# Side chains at the interface: a minibinder for the ferric uptake regulation protein

A tyrosine on one of the target's helices lies at the centre of this site, ringed by side chains from a 64-residue minibinder. The target is the ferric uptake regulation protein from Neisseriales.

The target sequence is: MQPCHHSSLDHELDAAAQWCLSRGEKLTDQRREVLALLLAASGSMKAYDLLAEIQKQKPTAAPPTVYRALDFLVSAGLAHKLDSTNSFVACRDFEHPHHGLMLICNRCHSVKELTDERIEARLLEDAAVHGFQVATQDIEVRGLCQRCSLAEHAEAA

The starting binder is: GPRVKEAMEAFAKLMSDDNFQPHEEEAARVARRLSPEERAEAKVLFEAQFELSFDSQLRFYGAA

Computed backbone of the complex, before any changes:
């Protein structure tokens, strides 16, 4: 395994820890471990997947271990709860206030977070014209990522 | 009431069993059956017992 992957993850975790401190909060070791798992994942993770990973090194970890960490990470803006798949993903741009636009692949479950203020503003504006009050901060869009789209074209050919 | 007792038992299993995926689904199912009054009662009991936000956790289970 190449060590450059470690330094990138540690850098992101240190940035998250400093951001928590700036808000009067602490990224405890347990919170940091769960965030690390989310950052390392290729897609979203469910709470029970996270517990299974934690238990590889901490066999006595229990469901509240994960749920308390997730509650903190979501409330602090370091993770997003994906309601459509009942799973969690790390927020890559936590230092900038935004509504997340989450592109979720139906086939491989990868998640791409887009931050585009014009899309957010247009959605809120159009919803307001129709008298609709938007309650959620995140927008989830289901579809196919490039890799899975290419795989389906190869299968069809 | 009996629905609140059933829900609290489901939450306790969820919090104590490492194989908690089926308990998460069960907790969501029993929580959806609760009336608004029963939800208010369950919220008080849940938050006292588990020290977690009830509303946040119901969303995490897919019950919100």
């Amino acid at each position: 395994m190449q060590p450059c992957h470690h330094s990138s993850l540690d850098h992101e975790l240190d940035a998250a820890a400093q951001w928590c401190l700036s808000r009067g909060e602490k990224l405890t070791d347990q919170r940091r471990e769960v965030l690390a798992l989310l950052l390392a994942a290729s897609g979203s993770m469910k709470a029970y997947d996270l517990l299974a990973e934690i238990q590889k090194q901490k066999p006595t970890a229990a469901p509240p271990t994960v749920y308390r960490a997730l509650d903190f990470l979501v409330s602090a803006g370091l993770a997003h709860k994906l309601d459509s798949t009942n799973s969690f993903v790390a927020c890559r741009d936590f230092e900038h206030p935004h509504h997340g636009l989450m592109l979720i692949c139906n086939r491989c479950h990868s998640v791409k977070e887009l931050t585009d203020e014009r899309i957010e503003a247009r959605l809120l504006e159009d919803a307001a014209v129709h008298g609709f009050q938007v309650a959620t901060q995140d927008i989830e869009v289901r579809g196919l990522c490039q890799r899975c789209s290419l795989a389906e074209h190869a299968e069809a050919a | 009431g009996p629905r609140v007792k059933e829900a609290m038992e489901a939450f306790a299993k969820l919090m104590s069993d490492d194989n908690f995926q089926p308990h998460e689904e069960e907790a969501a199912r029993v929580a959806r059956r609760l009336s608004p009054e029963e939800r208010a009662e369950a919220k008080v009991l849940f938050e006292a017992q588990f020290e977690l936000s009830f509303d946040s956790q119901l969303r995490f289970y897919g019950a919100a």

That tyrosine is the target's Y67. The site also takes in helix residues such as Y48, L51, L70 and D71, and strand residues K81, N86 and F88. All structures and effects here are computed rather than measured, so real binding may differ. Each mutant is made from, and compared with, the working design, meaning the best one so far.

## F50Q

The binder's F50, in helix 3, makes a backbone hydrogen bond to target R68. Does F50Q help, hurt or do neither?

It is predicted to hurt. The mutant has no reliable placement on the target. Glutamine could make the same backbone bond, so that contact does not explain the loss.

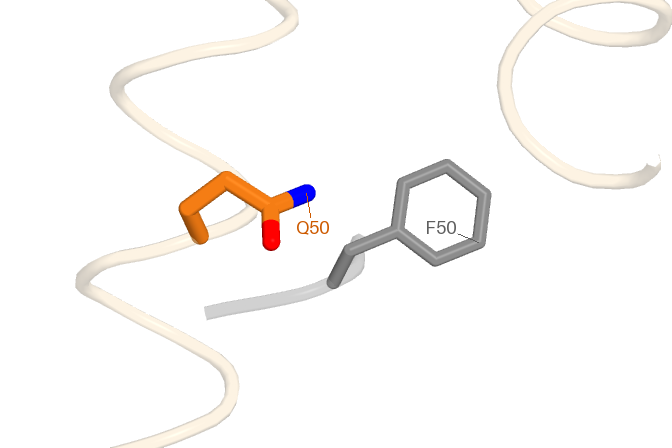
F50Q laid onto the earlier pose, with the old side chain gray and the new one orange; target residues, blue in other close-ups, are too distant to be drawn. In every panel, a dashed line is a polar contact in that particular model; the text counts only contacts that most of the models share.

## E24Q

In binder helix 2, E24 hydrogen-bonds to target Y67. Would E24Q bind any differently from the working design?

Yes, the prediction is weaker binding. The bound arrangement becomes uncertain, perhaps because a neutral amide accepts the tyrosine's hydrogen bond less strongly than a carboxylate does.

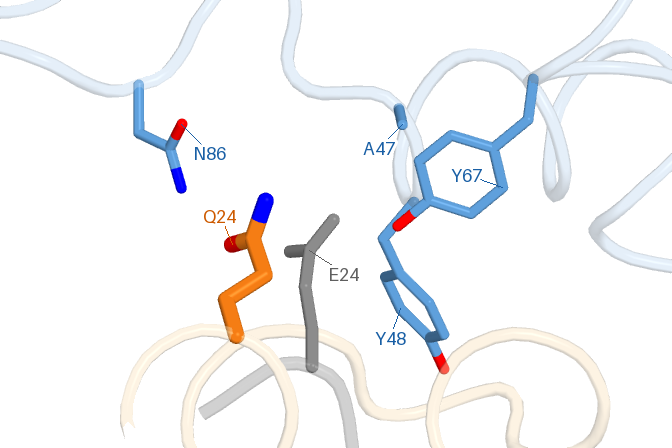
E24Q with target A47, Y48, Y67 and N86.

## Y61M

Y61, in binder helix 4, rests against target Y67. Should we worry that Y61M might wreck binding?

No, predicted binding improves greatly, and Y61M joins the working design. M61 only grazes target N86, while binder L52 gains contact with target P64 and binder F60 loses target K81. Since methionine touches so little, the benefit may come from removing a bulky ring and letting its neighbours settle.

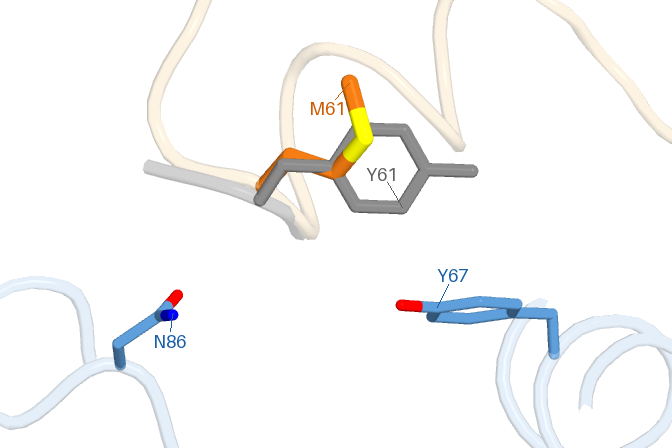
Y61M with target Y67 and N86.

## F60I

Next door in helix 4, the binder's F60 lies among target Y67, L70, D71, V74 and F88. Is F60I helpful, harmful or neutral?

Very harmful, by the prediction. I60 keeps Y67, L70 and F88 but loses D71 and V74. Binder S56 now packs against D71, and binder M61 gains a backbone hydrogen bond to target N86. Isoleucine, which branches close to the backbone, may be the wrong shape for this patch.

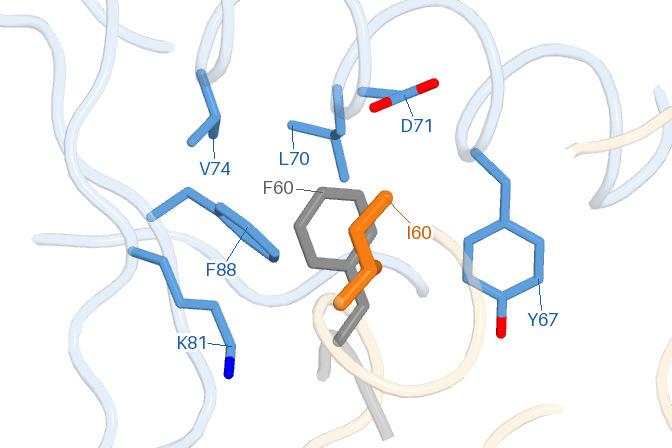
F60I with target Y67, L70, D71, V74, K81 and F88.

## S56D

S56, also in binder helix 4, hydrogen-bonds to target D71. Would S56D change how well the binder holds on?

Yes, it is expected to hold far more weakly. The hydrogen bond is gone, and D56 sets a negative charge beside D71, so the two probably repel.

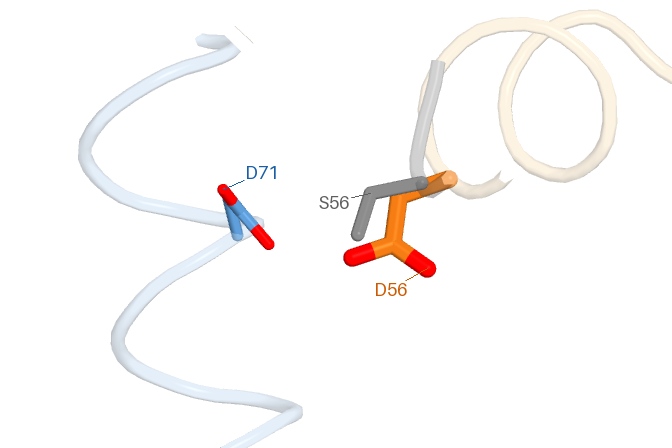
S56D beside target D71.

## L14H

The binder's L14, in helix 1, leans on target Y67. Is there reason to fear L14H?

Yes, predicted binding falls sharply. H14 still touches Y67 and even hydrogen-bonds to it, but binder Q21 loses its hydrogen bond to target Y48, and binder F60 loses target V74. The polar ring may gain its bond at the expense of the wider fit.

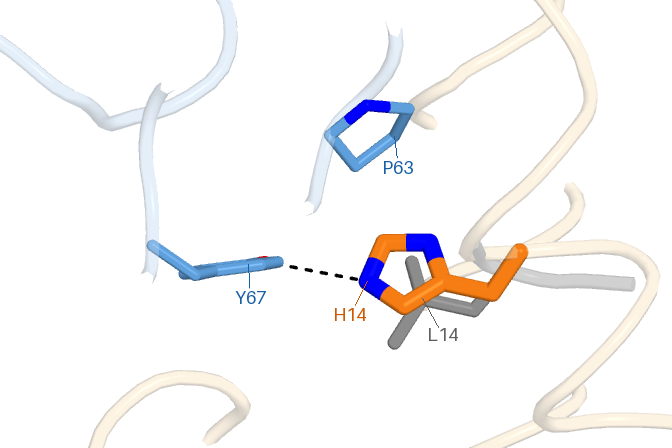
L14H with target P63 and Y67.

## F50M

Return to the binder's F50 and its backbone bond to target R68. How would you rate F50M: a gain, a loss or no change?

A large predicted loss. No dependable complex emerges, although methionine is also hydrophobic. The ring may support the binder's own fold, something the target contacts cannot show.

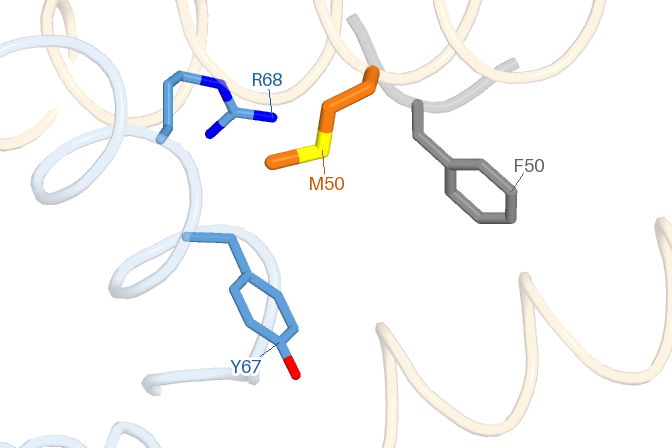
F50M laid onto the earlier pose, with target Y67 and R68.

## M15I

M15, in binder helix 1, sits against target P64 and Y67. Would M15I make any difference?

Yes, modelled binding is much weaker. The binder can no longer be placed with confidence. A shorter, branched side chain plausibly cannot follow the surface of those rings as flexible methionine does.

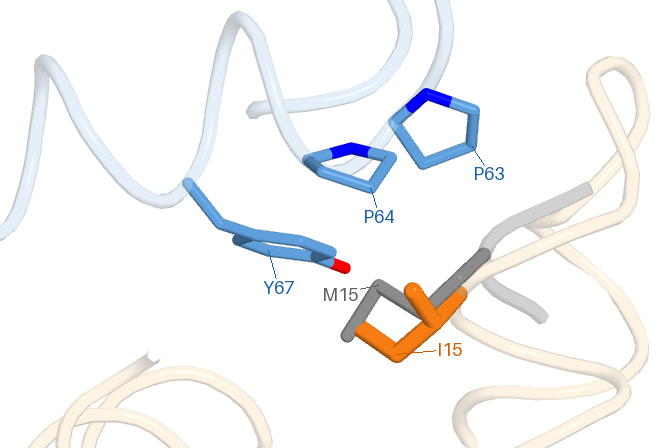
M15I with target P63, P64 and Y67.

## Q21Y

Q21, in binder helix 2, both packs against target Y48 and hydrogen-bonds to it. Should Q21Y make us nervous?

Yes, binding is predicted to worsen greatly. Y21 keeps the packing without the hydrogen bond. The missing bond could matter, but so could the difficulty of fitting a broad, rigid ring beside Y48.

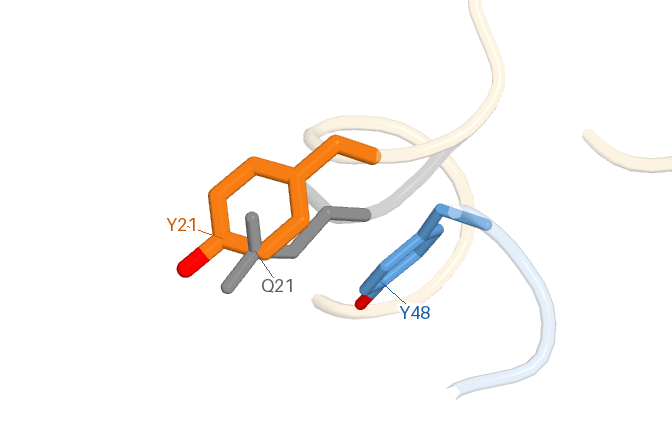
Q21Y beside target Y48.

## F20E

The binder's F20, in helix 2, nestles among target A47, Y48, L51, P63 and Y67. Does F20E help, hurt or leave things alone?

It hurts badly in the prediction. The mutant finds no convincing pose, probably because burying a charge among these largely nonpolar side chains is costly.

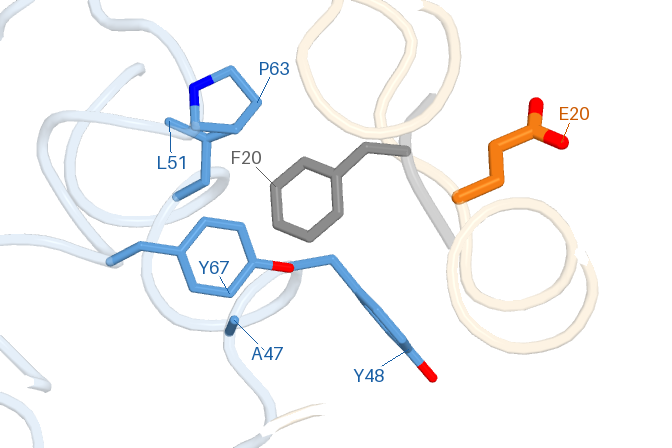
F20E with target A47, Y48, L51, P63 and Y67.

## F20S

Now put a small, uncharged serine where binder F20 fills that same pocket. Would F20S bind differently from the working design?

Yes, it is expected to bind more weakly. S20 merely brushes target Y48. Binder N19 picks up target P63, while binder F60 loses target Y67. Serine presumably leaves most of the pocket empty.

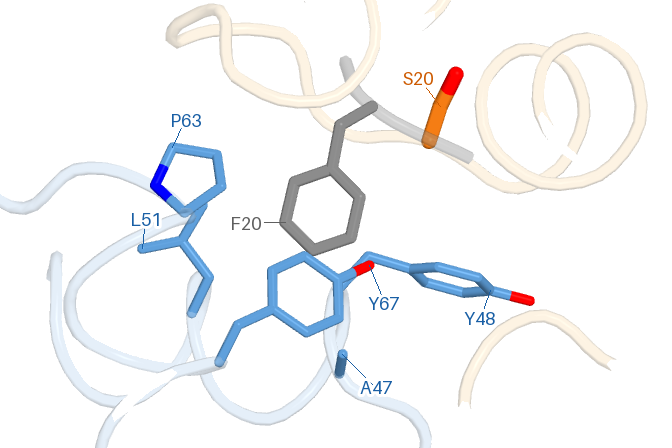
F20S with target A47, Y48, L51, P63 and Y67.

## E24Q alongside Y61M

With Y61M in place, binder E24 still hydrogen-bonds to target Y67. Need we worry about E24Q in this setting?

Yes, computed binding is far worse. Once again there is no trustworthy pose. A loss in both backgrounds suggests that the carboxylate itself matters, since glutamine has nearly the same shape.

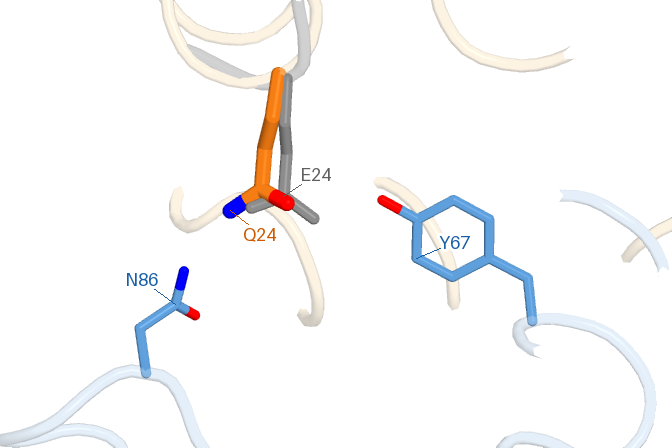
E24Q laid onto the earlier pose, with target Y67 and N86.

## Q21I

Consider again binder Q21, packed against and hydrogen-bonded to target Y48. Is Q21I better, worse or the same?

Far worse, as modelled. I21 touches Y48, but its side chain cannot hydrogen-bond. As with tyrosine, packing alone seems insufficient, and the position may prefer a slender chain with a polar tip.

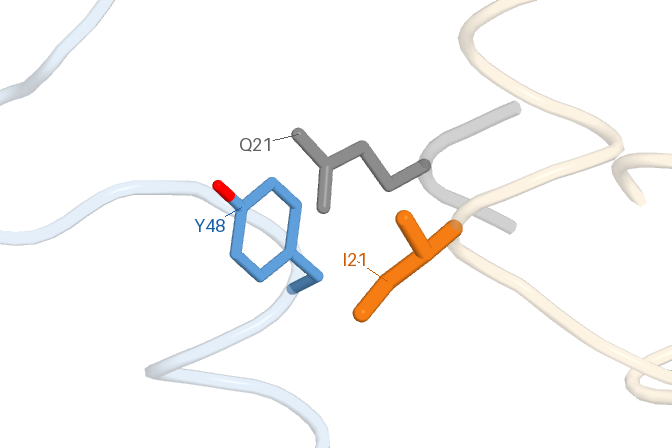
Q21I beside target Y48.

## F20M

The binder's F20 still contacts target A47, Y48, L51, P63 and Y67. Would F20M alter binding?

Yes, predicted binding is stronger, and F20M joins Y61M in the working design. M20 touches the same residues, while binder F60 regains target K81 and binder L52 loses target P64. Unlike glutamate or serine, methionine keeps the pocket filled with nonpolar atoms, and its flexibility may allow a closer fit than the ring.

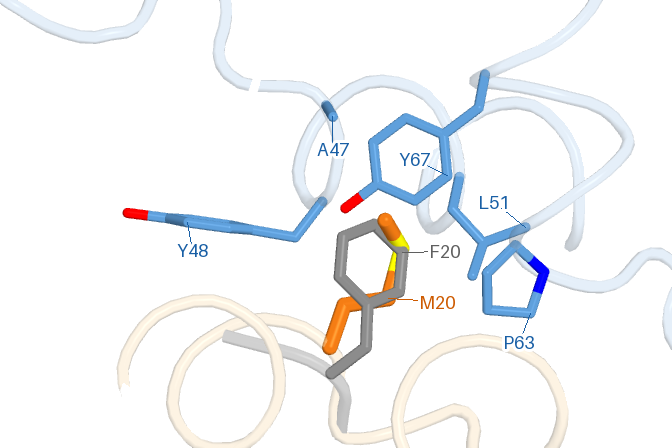
F20M with target A47, Y48, L51, P63 and Y67.

## D18K

D18, in the loop between binder helices 1 and 2, hydrogen-bonds to target Q55. Should we fear the charge reversal in D18K?

No, predicted binding is about the same, and the working design keeps D18. K18 only skims target L51 and Q55, and binder F60 loses target K81. The loop's hydrogen bond apparently contributes little.

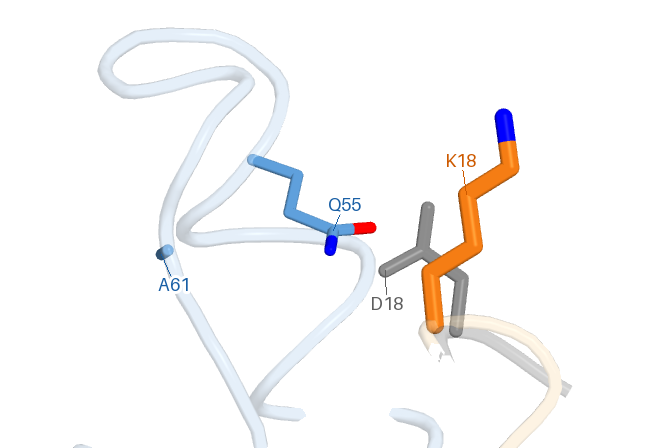
D18K with target Q55 and A61.

## F60L

Binder F60 now touches target Y67, L70, D71, V74, K81 and F88. Would you call F60L helpful, harmful or neutral?

It is roughly neutral in the prediction, and F60 stays. L60 gives up V74 and K81 but keeps the rest. Binder R59 loses its salt bridge to target D83, along with its packing and like-charge proximity to K81. Leucine branches farther out than isoleucine and still reaches D71, which may explain why it is tolerated, though the two are tested in different backgrounds.

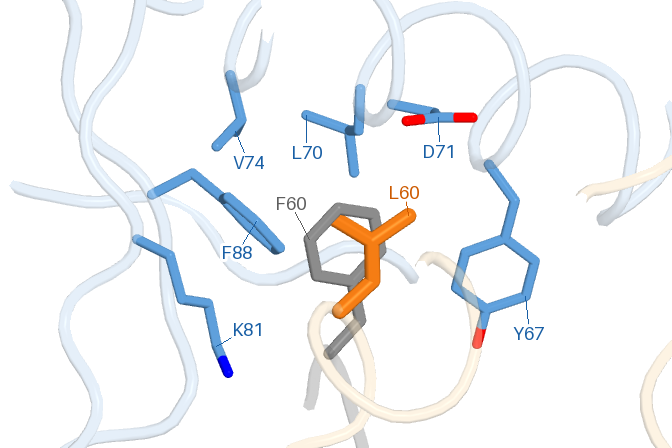
F60L with target Y67, L70, D71, V74, K81 and F88.

## M61R

The binder's M61, in helix 4, makes only glancing contact with target N86. Would M61R change anything?

Yes, binding is expected to be much weaker. No reliable bound structure results. So light a contact does not account for this, though a long, charged side chain may be hard to accommodate here.

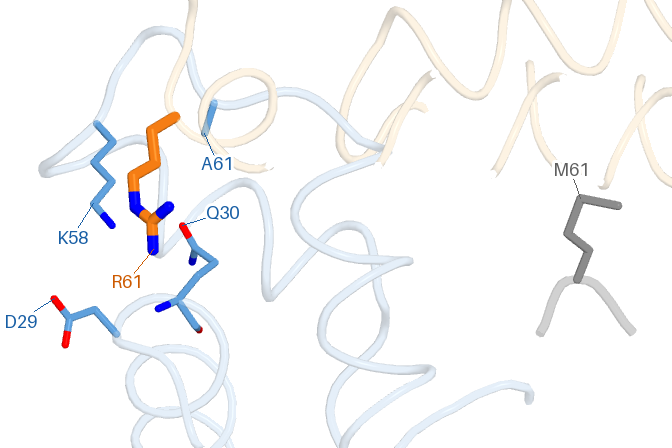
M61R laid onto the earlier pose, with target D29, Q30, K58 and A61.

## Q21K

Binder Q21 retains its packing and hydrogen bond with target Y48. Is Q21K cause for concern?

No, it leaves modelled binding essentially alone, and Q21 stays. K21 lies against Y48 without the hydrogen bond, and binder F60 loses target K81. The bond thus looks dispensable, at least with M20 present. Lysine shares glutamine's flexible stem and polar end, a combination that tyrosine and isoleucine lack.

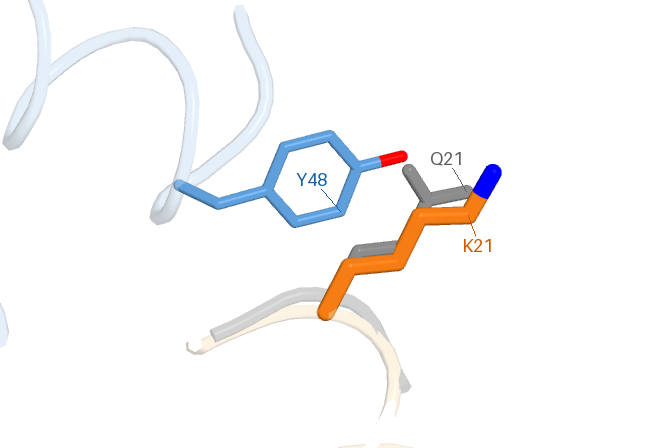
Q21K beside target Y48.

## F50D

In binder helix 3, F50 still makes its backbone bond to target R68. Does F50D help, hurt or do neither?

It is predicted to hurt greatly. D50 has no consistent contact with the target, not even the oppositely charged R68. Together with the glutamine and methionine mutants, this suggests a structural role for the ring.

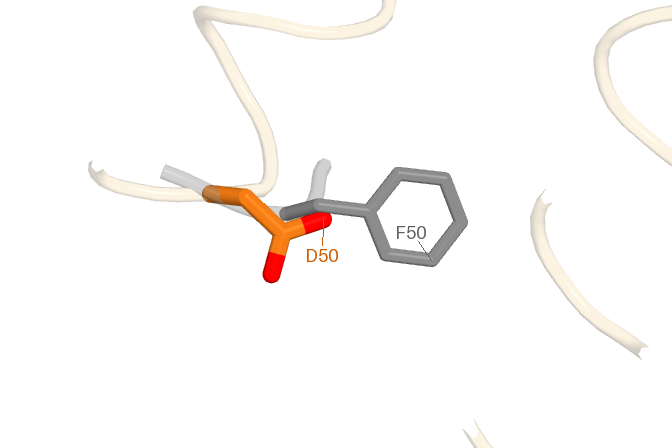
F50D, with no target residue near enough to be drawn.

## What this target wants from a binder

The best design overall carries the substitutions F20M and Y61M. It is predicted to bind far better than the start, with a confidently modelled interface.

Its sequence is: GPRVKEAMEAFAKLMSDDNMQPHEEEAARVARRLSPEERAEAKVLFEAQFELSFDSQLRFMGAA

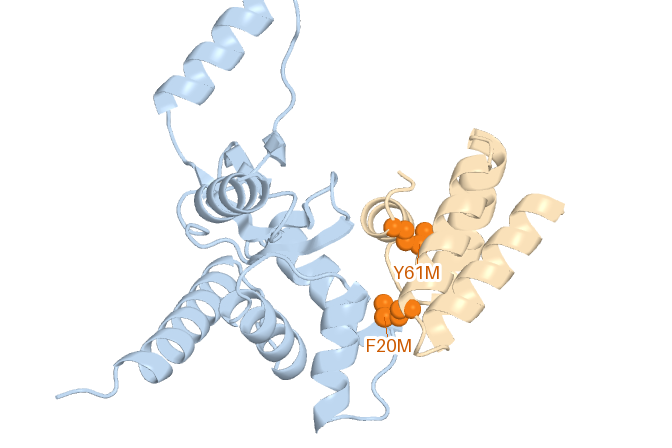
The whole final complex, with the target pale blue, the binder pale orange and the side chains changed by F20M and Y61M as orange spheres.

The predictions favor surrounding target Y67 with nonpolar side chains, including binder L14 and M15, while the carboxylate of binder E24 takes its hydrogen bond. Two neighbouring patches also call for hydrophobic residues. Binder position 20 fills the one lined by target A47, Y48, L51 and P63, where methionine outdoes phenylalanine. Binder position 60 covers the one around target L70 and F88, where phenylalanine or leucine serves.

Elsewhere on the binder, they favor serine at 56, a flexible chain with a polar tip at 21, phenylalanine at 50 and methionine at 61. The last two matter more than their target contacts suggest, whereas position 18 tolerates either charge.

The predictions argue against an acid facing target D71, a charged or small polar residue at binder position 20, histidine at 14, tyrosine at 21, and tyrosine or arginine at 61. They also disfavor isoleucine at 15, 21 and 60, suggesting that a hydrophobic side chain needs the appropriate shape to suit this surface.